# Reshaping a nanobody against a bacterial DUF3597 protein

Our target was a bacterial protein containing a DUF3597 domain, a domain of unknown function.

Its sequence: MGILSTIFSKIFPSSHPTQNDAANTTAPASDTGVVAGQVTPLVDVEAILNDMAAKNPQKLNWQTSIVDLMKLLDLDSSLAARKELATELLYQGDTNDSAAMNIWLHKQVMAKLAENGGKVPDALKN

Our starting binder, a 115-residue nanobody: QVQLVESGGGLVQAGGSLRLSCAASGFDFSTADFYWYRQAPGKEREWVAAIYSNGGSTEYADSVKGRFTISRDNAKNTVYLQMNSLKPEDTAVYYCYVIADGDYWGQGTQVTVSA

The site combined helical target residues, including V67, D68, K71, R82, N102 and I103, with loop residues around K59, S65 and D97. We numbered each chain sequentially, without an antibody numbering scheme.

Nothing was measured in a lab: the structures were predicted, and every effect was judged from the computed interface. Each mutant was built on the running best and compared with it, and every replacement was in the binder.

## 1. D33W+Y52H+N54K+I99V

We began with four binder positions. D33 hydrogen-bonded to target S65, Y52 touched target V67 and N102, N54 reached target Q58, K59, L60 and K71, and I99 rested on target T64 and I103.

The variant was a drop, predicted to bind worse. The model could not place it reliably, so no single replacement could be blamed.

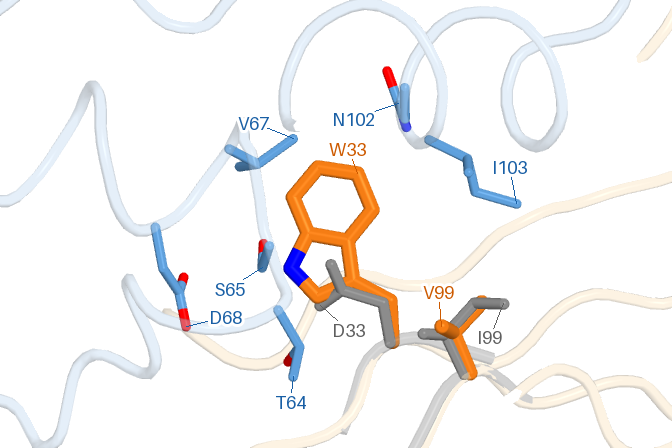
I99V and D33W overlaid on the earlier design's pose near target T64, S65, D68 and I103, with old side chains gray, new ones orange and target residues blue. The close-ups each come from a single predicted structure, whose polar contacts are dashed; the text counts only contacts that most of the models share.

## 2. Y52S+N54D

Here we stayed within the binder's CDR2. Y52 lay against target V67 and hydrogen-bonded to target N102, while N54 bonded to target K59 and K71.

With these swapped in, we ended up with a weaker predicted binder and no dependable pose. Serine probably could not fill the tyrosine's space, and aspartate may have been repelled by target D68.

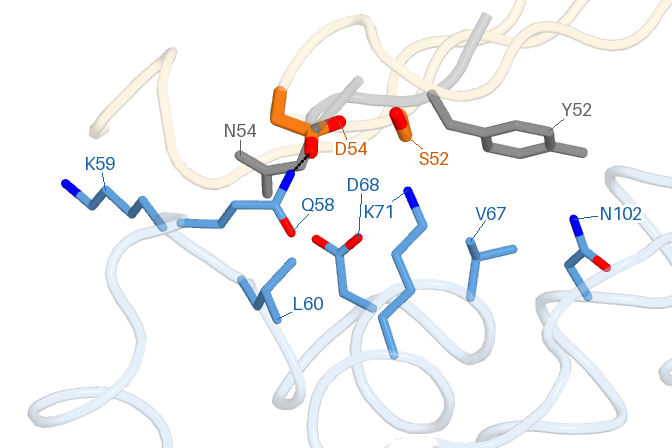
N54D and Y52S with target K59, V67, D68, K71 and N102.

## 3. I99Y

The binder's I99, in CDR3, rested against target T64 and I103.

Tyrosine at this spot favored predicted binding, and the mutant became the running best. The ring kept both contacts and also reached target K107, so it probably helped by covering more of that helix. Elsewhere, binder N54 traded its contact with target Q58 for a hydrogen bond to target D68.

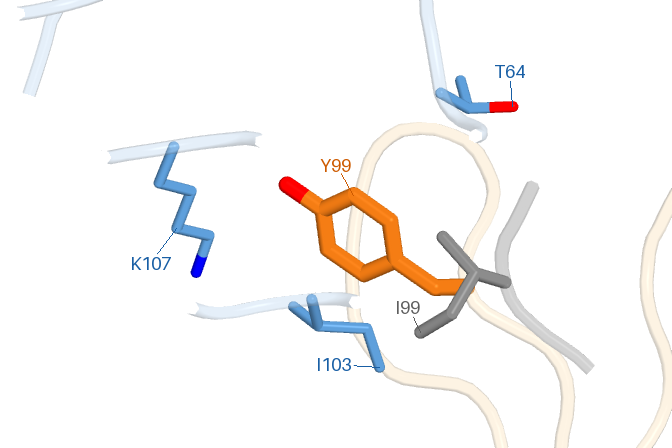
I99Y with target T64, I103 and K107.

## 4. D28E+D33Q+Y52S+A100N

On the binder, D28 formed a salt bridge with target K59, and A100 grazed target T64. D33 and Y52 still hydrogen-bonded to target S65 and N102, respectively.

When evaluated, this combination badly hurt predicted binding. No trustworthy complex emerged. Y52S had now appeared in two losing mutants, though never alone.

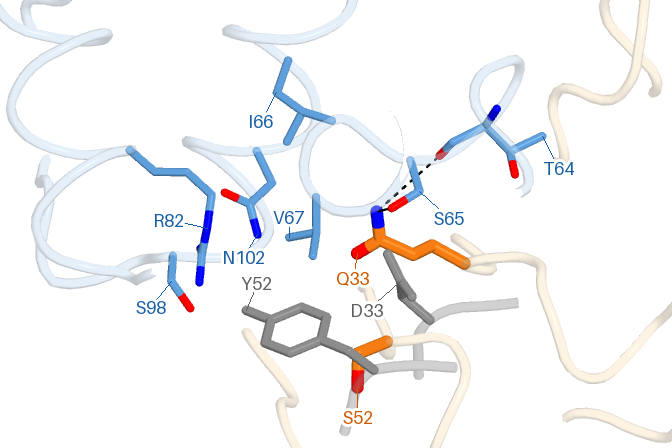
D33Q and Y52S with target S65, V67, R82 and N102.

## 5. T31I

In the running best, the binder's T31, in CDR1, leaned on target K59.

With isoleucine adopted, the binder was predicted to hold the target about as before. I31 touched target N61 as well as K59, but that extra contact apparently added little, and we kept the running best.

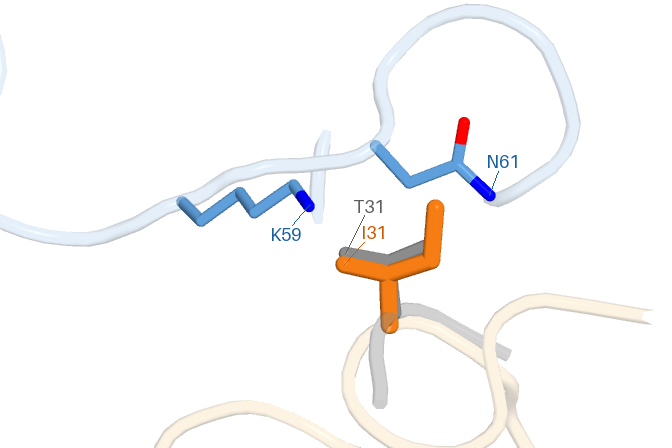
T31I with target K59 and N61.

## 6. T31I+A32Q+N54S+D103E

T31I returned with three companions. Binder T31 touched target K59, and N54 contacted target K59, L60, D68 and K71. Binder A32 and D103 had no lasting contacts.

Once the binder acquired all four, the complex was expected to be more stable, and this became the running best. I31 added a backbone hydrogen bond to target N61, Q32 brushed target N61 and T64, and E103 stayed clear. S54 gave up target K59 and L60 but hydrogen-bonded to both D68 and K71.

A small hydroxyl may suit that charged pair, since it can both donate and accept hydrogen bonds. Still, we knew only that T31I alone had been insufficient.

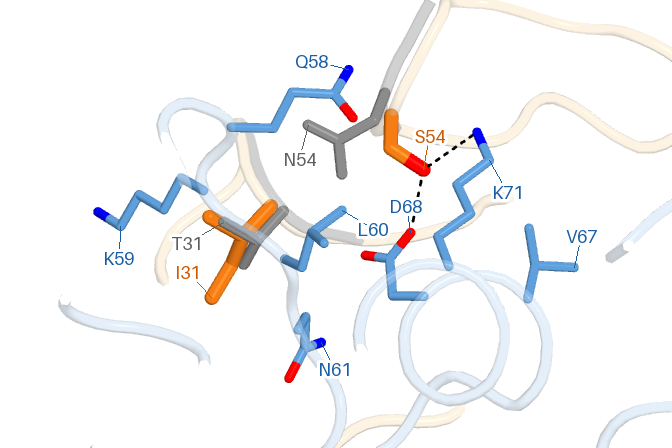
N54S and T31I with target K59, N61, D68 and K71.

## 7. D33S+Y35L+S53T+S54A

All four binder residues made hydrogen bonds: D33 to target S65, Y35 to target N102, S53 to target D68, and S54 to target D68 and K71. Y35 also covered target A99.

This variant was dropped, with far worse predicted binding and no credible pose. Leucine and alanine side chains cannot hydrogen-bond, so the mutant may have lost too many polar anchors at once.

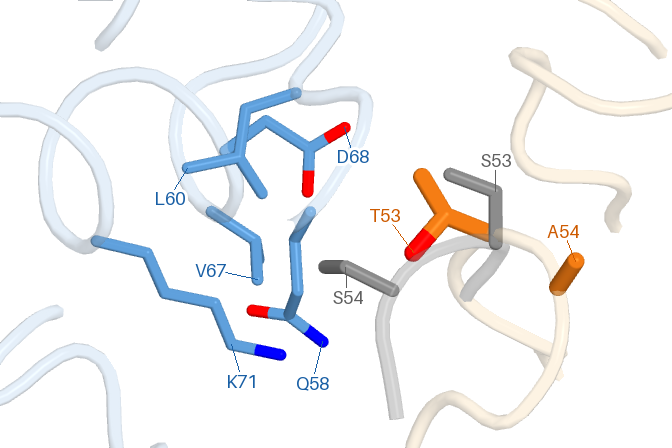
S54A and S53T overlaid on the earlier design's pose near target Q58, D68 and K71.

## 8. G55D+G56Y

Next came two glycines in the binder's CDR2. G55 only skimmed target Q58 and K71, and G56 made no steady contact.

Swapping in the pair gave a stronger predicted binder, our new running best. D55 formed a salt bridge with target K71, while Y56 found no regular partner. Binder S54 gained a backbone bond to target Q58 but loosened its contact with K71, and binder S53 lost its bond to target D68. The new charge pair was the likeliest explanation, although neither replacement was tried alone.

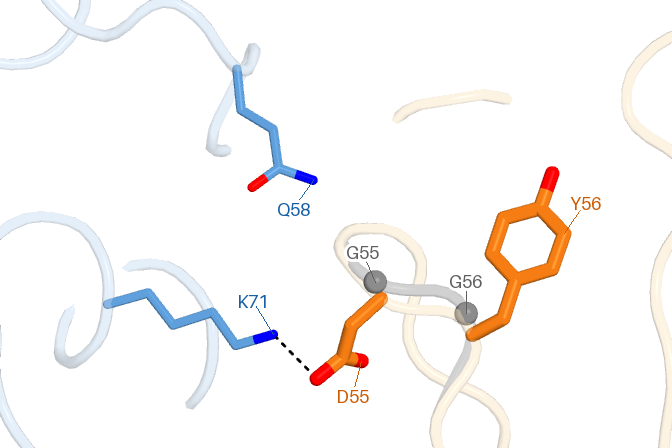
G55D and G56Y with target Q58 and K71.

## 9. Q32G+Y52L+Y99H

Binder Q32 lightly touched target N61 and T64, Y52 engaged target V67 and N102, and Y99 lay on target I103 and K107.

Together these replacements strongly disfavored predicted binding. L52 kept target V67 but lost the bond to N102, and H99 touched target T64 and I103 but missed K107. G32 made no contact, and neighboring I31 lost its backbone bond to target N61. Any of these losses could have contributed.

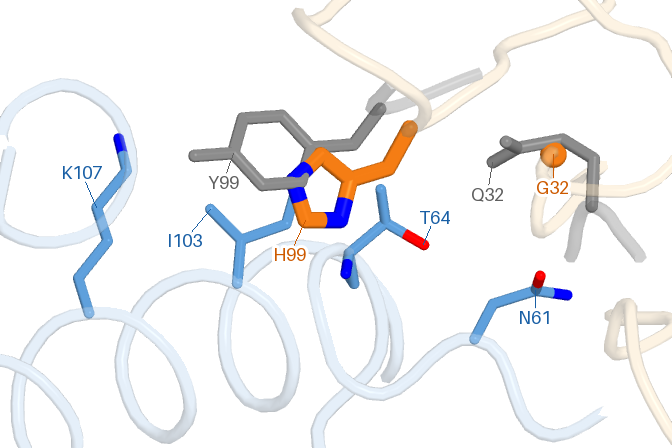
Y99H and Q32G with target N61, T64, I103 and K107.

## 10. D28Y+D33T

Here two binder aspartates changed. D28 paired with target K59, and D33 hydrogen-bonded to target S65 while sitting near the like-charged target D68.

On evaluation, the pair hurt predicted binding severely. Y28 lay against target K59 with a hydrogen bond in place of the salt bridge, and T33 scarcely reached target S65. Any relief from charge repulsion apparently failed to make up for the lost interactions.

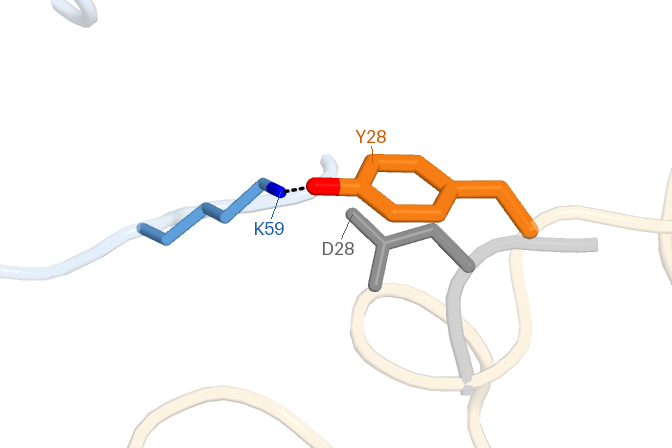
D28Y with target K59.

## 11. E59S+Y99L

The binder's E59 touched target L79, formed a salt bridge with R82 and hydrogen-bonded to S98. Binder Y99 covered target I103 and K107.

With this variant adopted, the binder was predicted to hold on far more loosely, and its placement was uncertain. Serine has neither glutamate's charge nor its reach, and leucine is shorter than tyrosine, so two separate patches may have suffered.

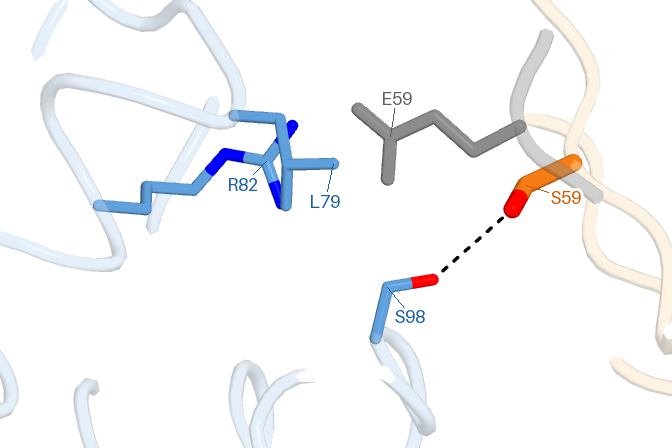
E59S with target L79, R82 and S98.

## 12. Y52F

This replacement removed just one hydroxyl from the binder. Y52 used it to hydrogen-bond to target N102, while its ring sat on target V67.

With phenylalanine there, the complex was expected to be much less stable. The ring still met target V67, but the bond to N102 was gone, and new contacts from binder Y37 to target D97 did not compensate. This isolated change suggested that the hydroxyl was essential, which fitted the earlier losses involving histidine, serine and leucine here.

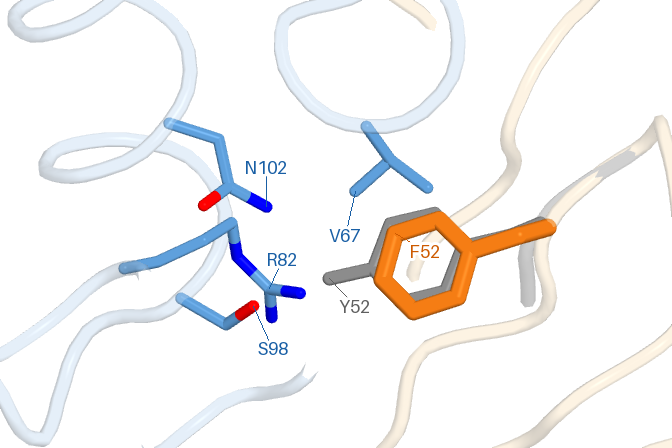
Y52F with target V67, R82, S98 and N102.

## 13. D28T+S53A+D101G

Binder D28 held its salt bridge to target K59, S53 only grazed target D68, and D101 had no steady partner.

The variant brought no real predicted gain or loss, so the running best stayed. T28 and A53 made no lasting contacts, G101 brushed target T64, and binder Q32 gained a hydrogen bond to that same threonine. The salt bridge thus looked dispensable, which cast suspicion on D33T in mutant 10.

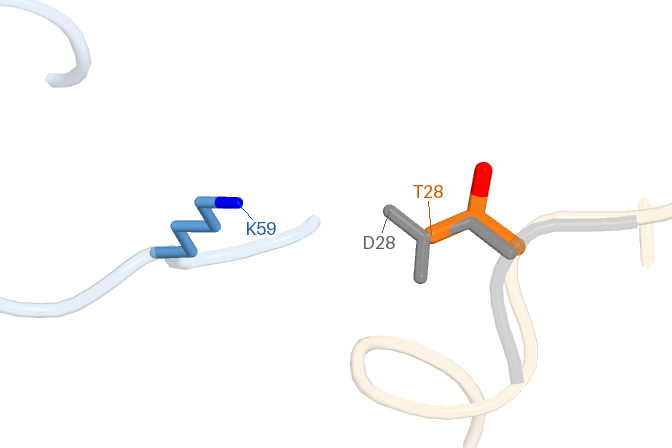
D28T with target K59.

## 14. Y52T+Y99V

Two binder tyrosines gave way to small branched residues. Y52 had contacted target V67 and N102, and Y99 had contacted target I103 and K107.

These swaps left a much weaker predicted binder that could not be docked with confidence. Threonine has a hydroxyl, but probably on too short a side chain to reach target N102. Valine likely covered less of the target helix, too.

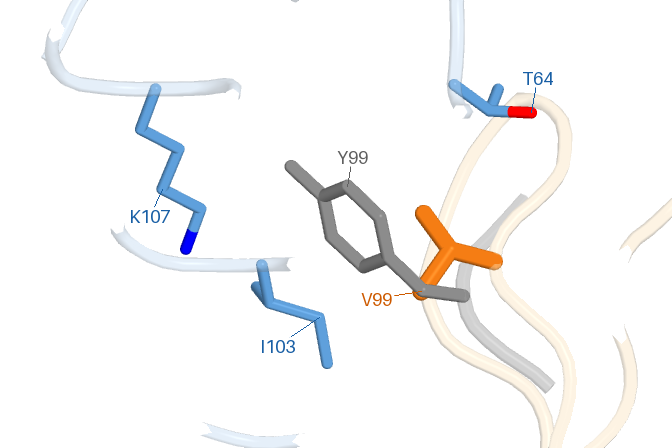
Y99V with target T64, I103 and K107.

## 15. Q32S+S54A+Y99I

Binder Q32 skimmed target N61 and T64, S54 bonded to target Q58, D68 and K71, and Y99 rested on target I103 and K107.

This set disfavored predicted binding. A54 kept the backbone bond to target Q58 and touched K71, but lost both side-chain hydrogen bonds. I99 reached only target I103, and S32 had no steady partner. Returning to isoleucine plausibly undid the gain of mutant 3, though the other replacements may have shared the cost.

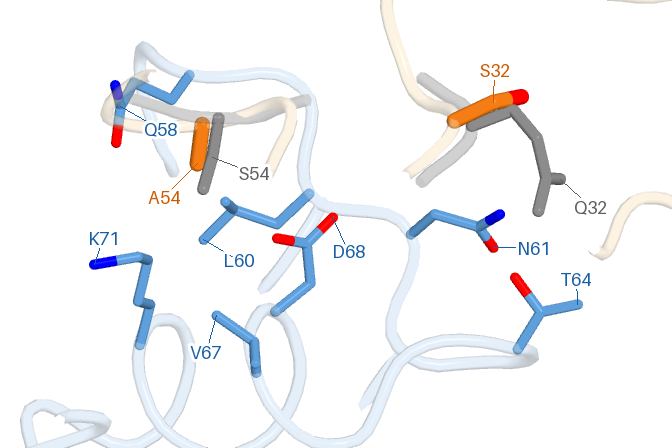
S54A and Q32S with target Q58, N61, T64, D68 and K71.

## 16. F34M+S53A+G102S

These binder positions had little to do with the target directly. F34 and G102 made no steady contact, and S53 just brushed target D68.

When evaluated, the trio helped predicted binding and became the running best. None of the new side chains held a contact, but binder Q32 now hydrogen-bonded to target N61 and T64. The effect may have been indirect, through loop shape, and the contacts did not reveal which replacement was responsible.

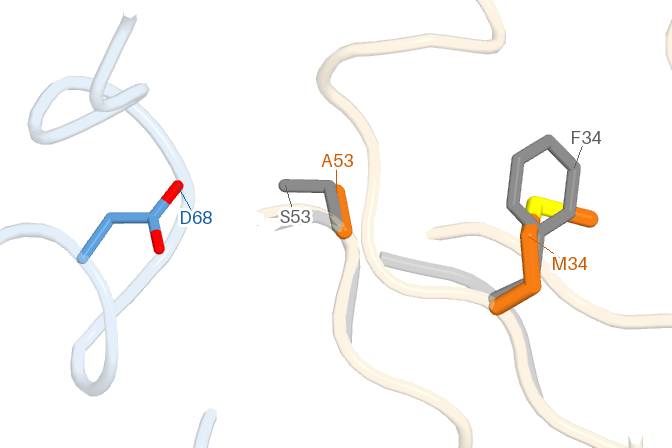
S53A and F34M with target D68.

## 17. I31V+D33F+Y52R+Y97H

Binder I31 contacted target K59 and N61, D33 bonded to target S65, Y52 engaged target V67 and N102, and Y97 lay on target I103.

With these adopted, the binder was predicted to bind far more loosely, with no reliable pose. Losing the native hydrogen-bonding groups at binder positions 33 and 52 was a plausible cause, though we could not separate the four replacements.

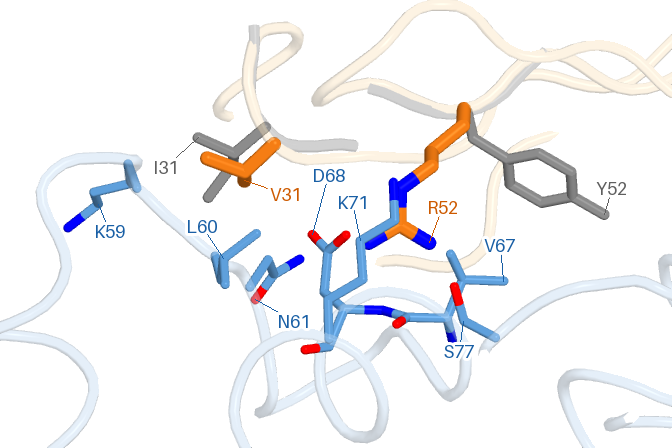
Y52R and I31V overlaid on the earlier design's pose near target K59, N61, V67 and K71.

## What this target wanted

Mutant 16 was the overall best, with a confidently modelled interface and far better predicted binding than the start. It carried T31I+A32Q+F34M+S53A+N54S+G55D+G56Y+I99Y+G102S+D103E.

Its sequence: QVQLVESGGGLVQAGGSLRLSCAASGFDFSIQDMYWYRQAPGKEREWVAAIYASDYSTEYADSVKGRFTISRDNAKNTVYLQMNSLKPEDTAVYYCYVYADSEYWGQGTQVTVSA

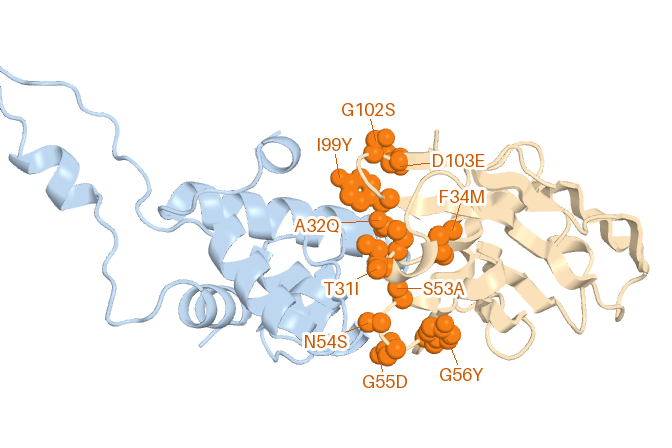
The final complex, with the target pale blue, the binder pale orange and side chains that differ from the start as orange spheres.

Most clearly, the predictions favored tyrosine at two binder positions, each examined by a single replacement. Y52 supplied a ring for target V67 and a hydroxyl for N102, while Y99 spanned target I103 and K107. Binder Y35, Y37, W47 and Y97 completed the aromatic face along the target's N96 to I103 stretch, though their individual roles were not isolated.

Around that face, on evidence from combined replacements, the predictions favored matched polar groups. Binder S54 offered a small hydroxyl to target D68 and K71, and the acidic D55 and E59 paired with target K71 and R82, respectively. Binder D33 bonded to target S65, while I31 and Q32 provided packing and hydrogen bonds around target N61 and T64.

The predictions argued against replacing binder Y52, even with phenylalanine, shrinking Y99, or stripping the hydroxyl from S54. They also discouraged removing D33 to relieve its apparent repulsion with target D68: every mutant that changed it fared worse, although each carried other replacements too.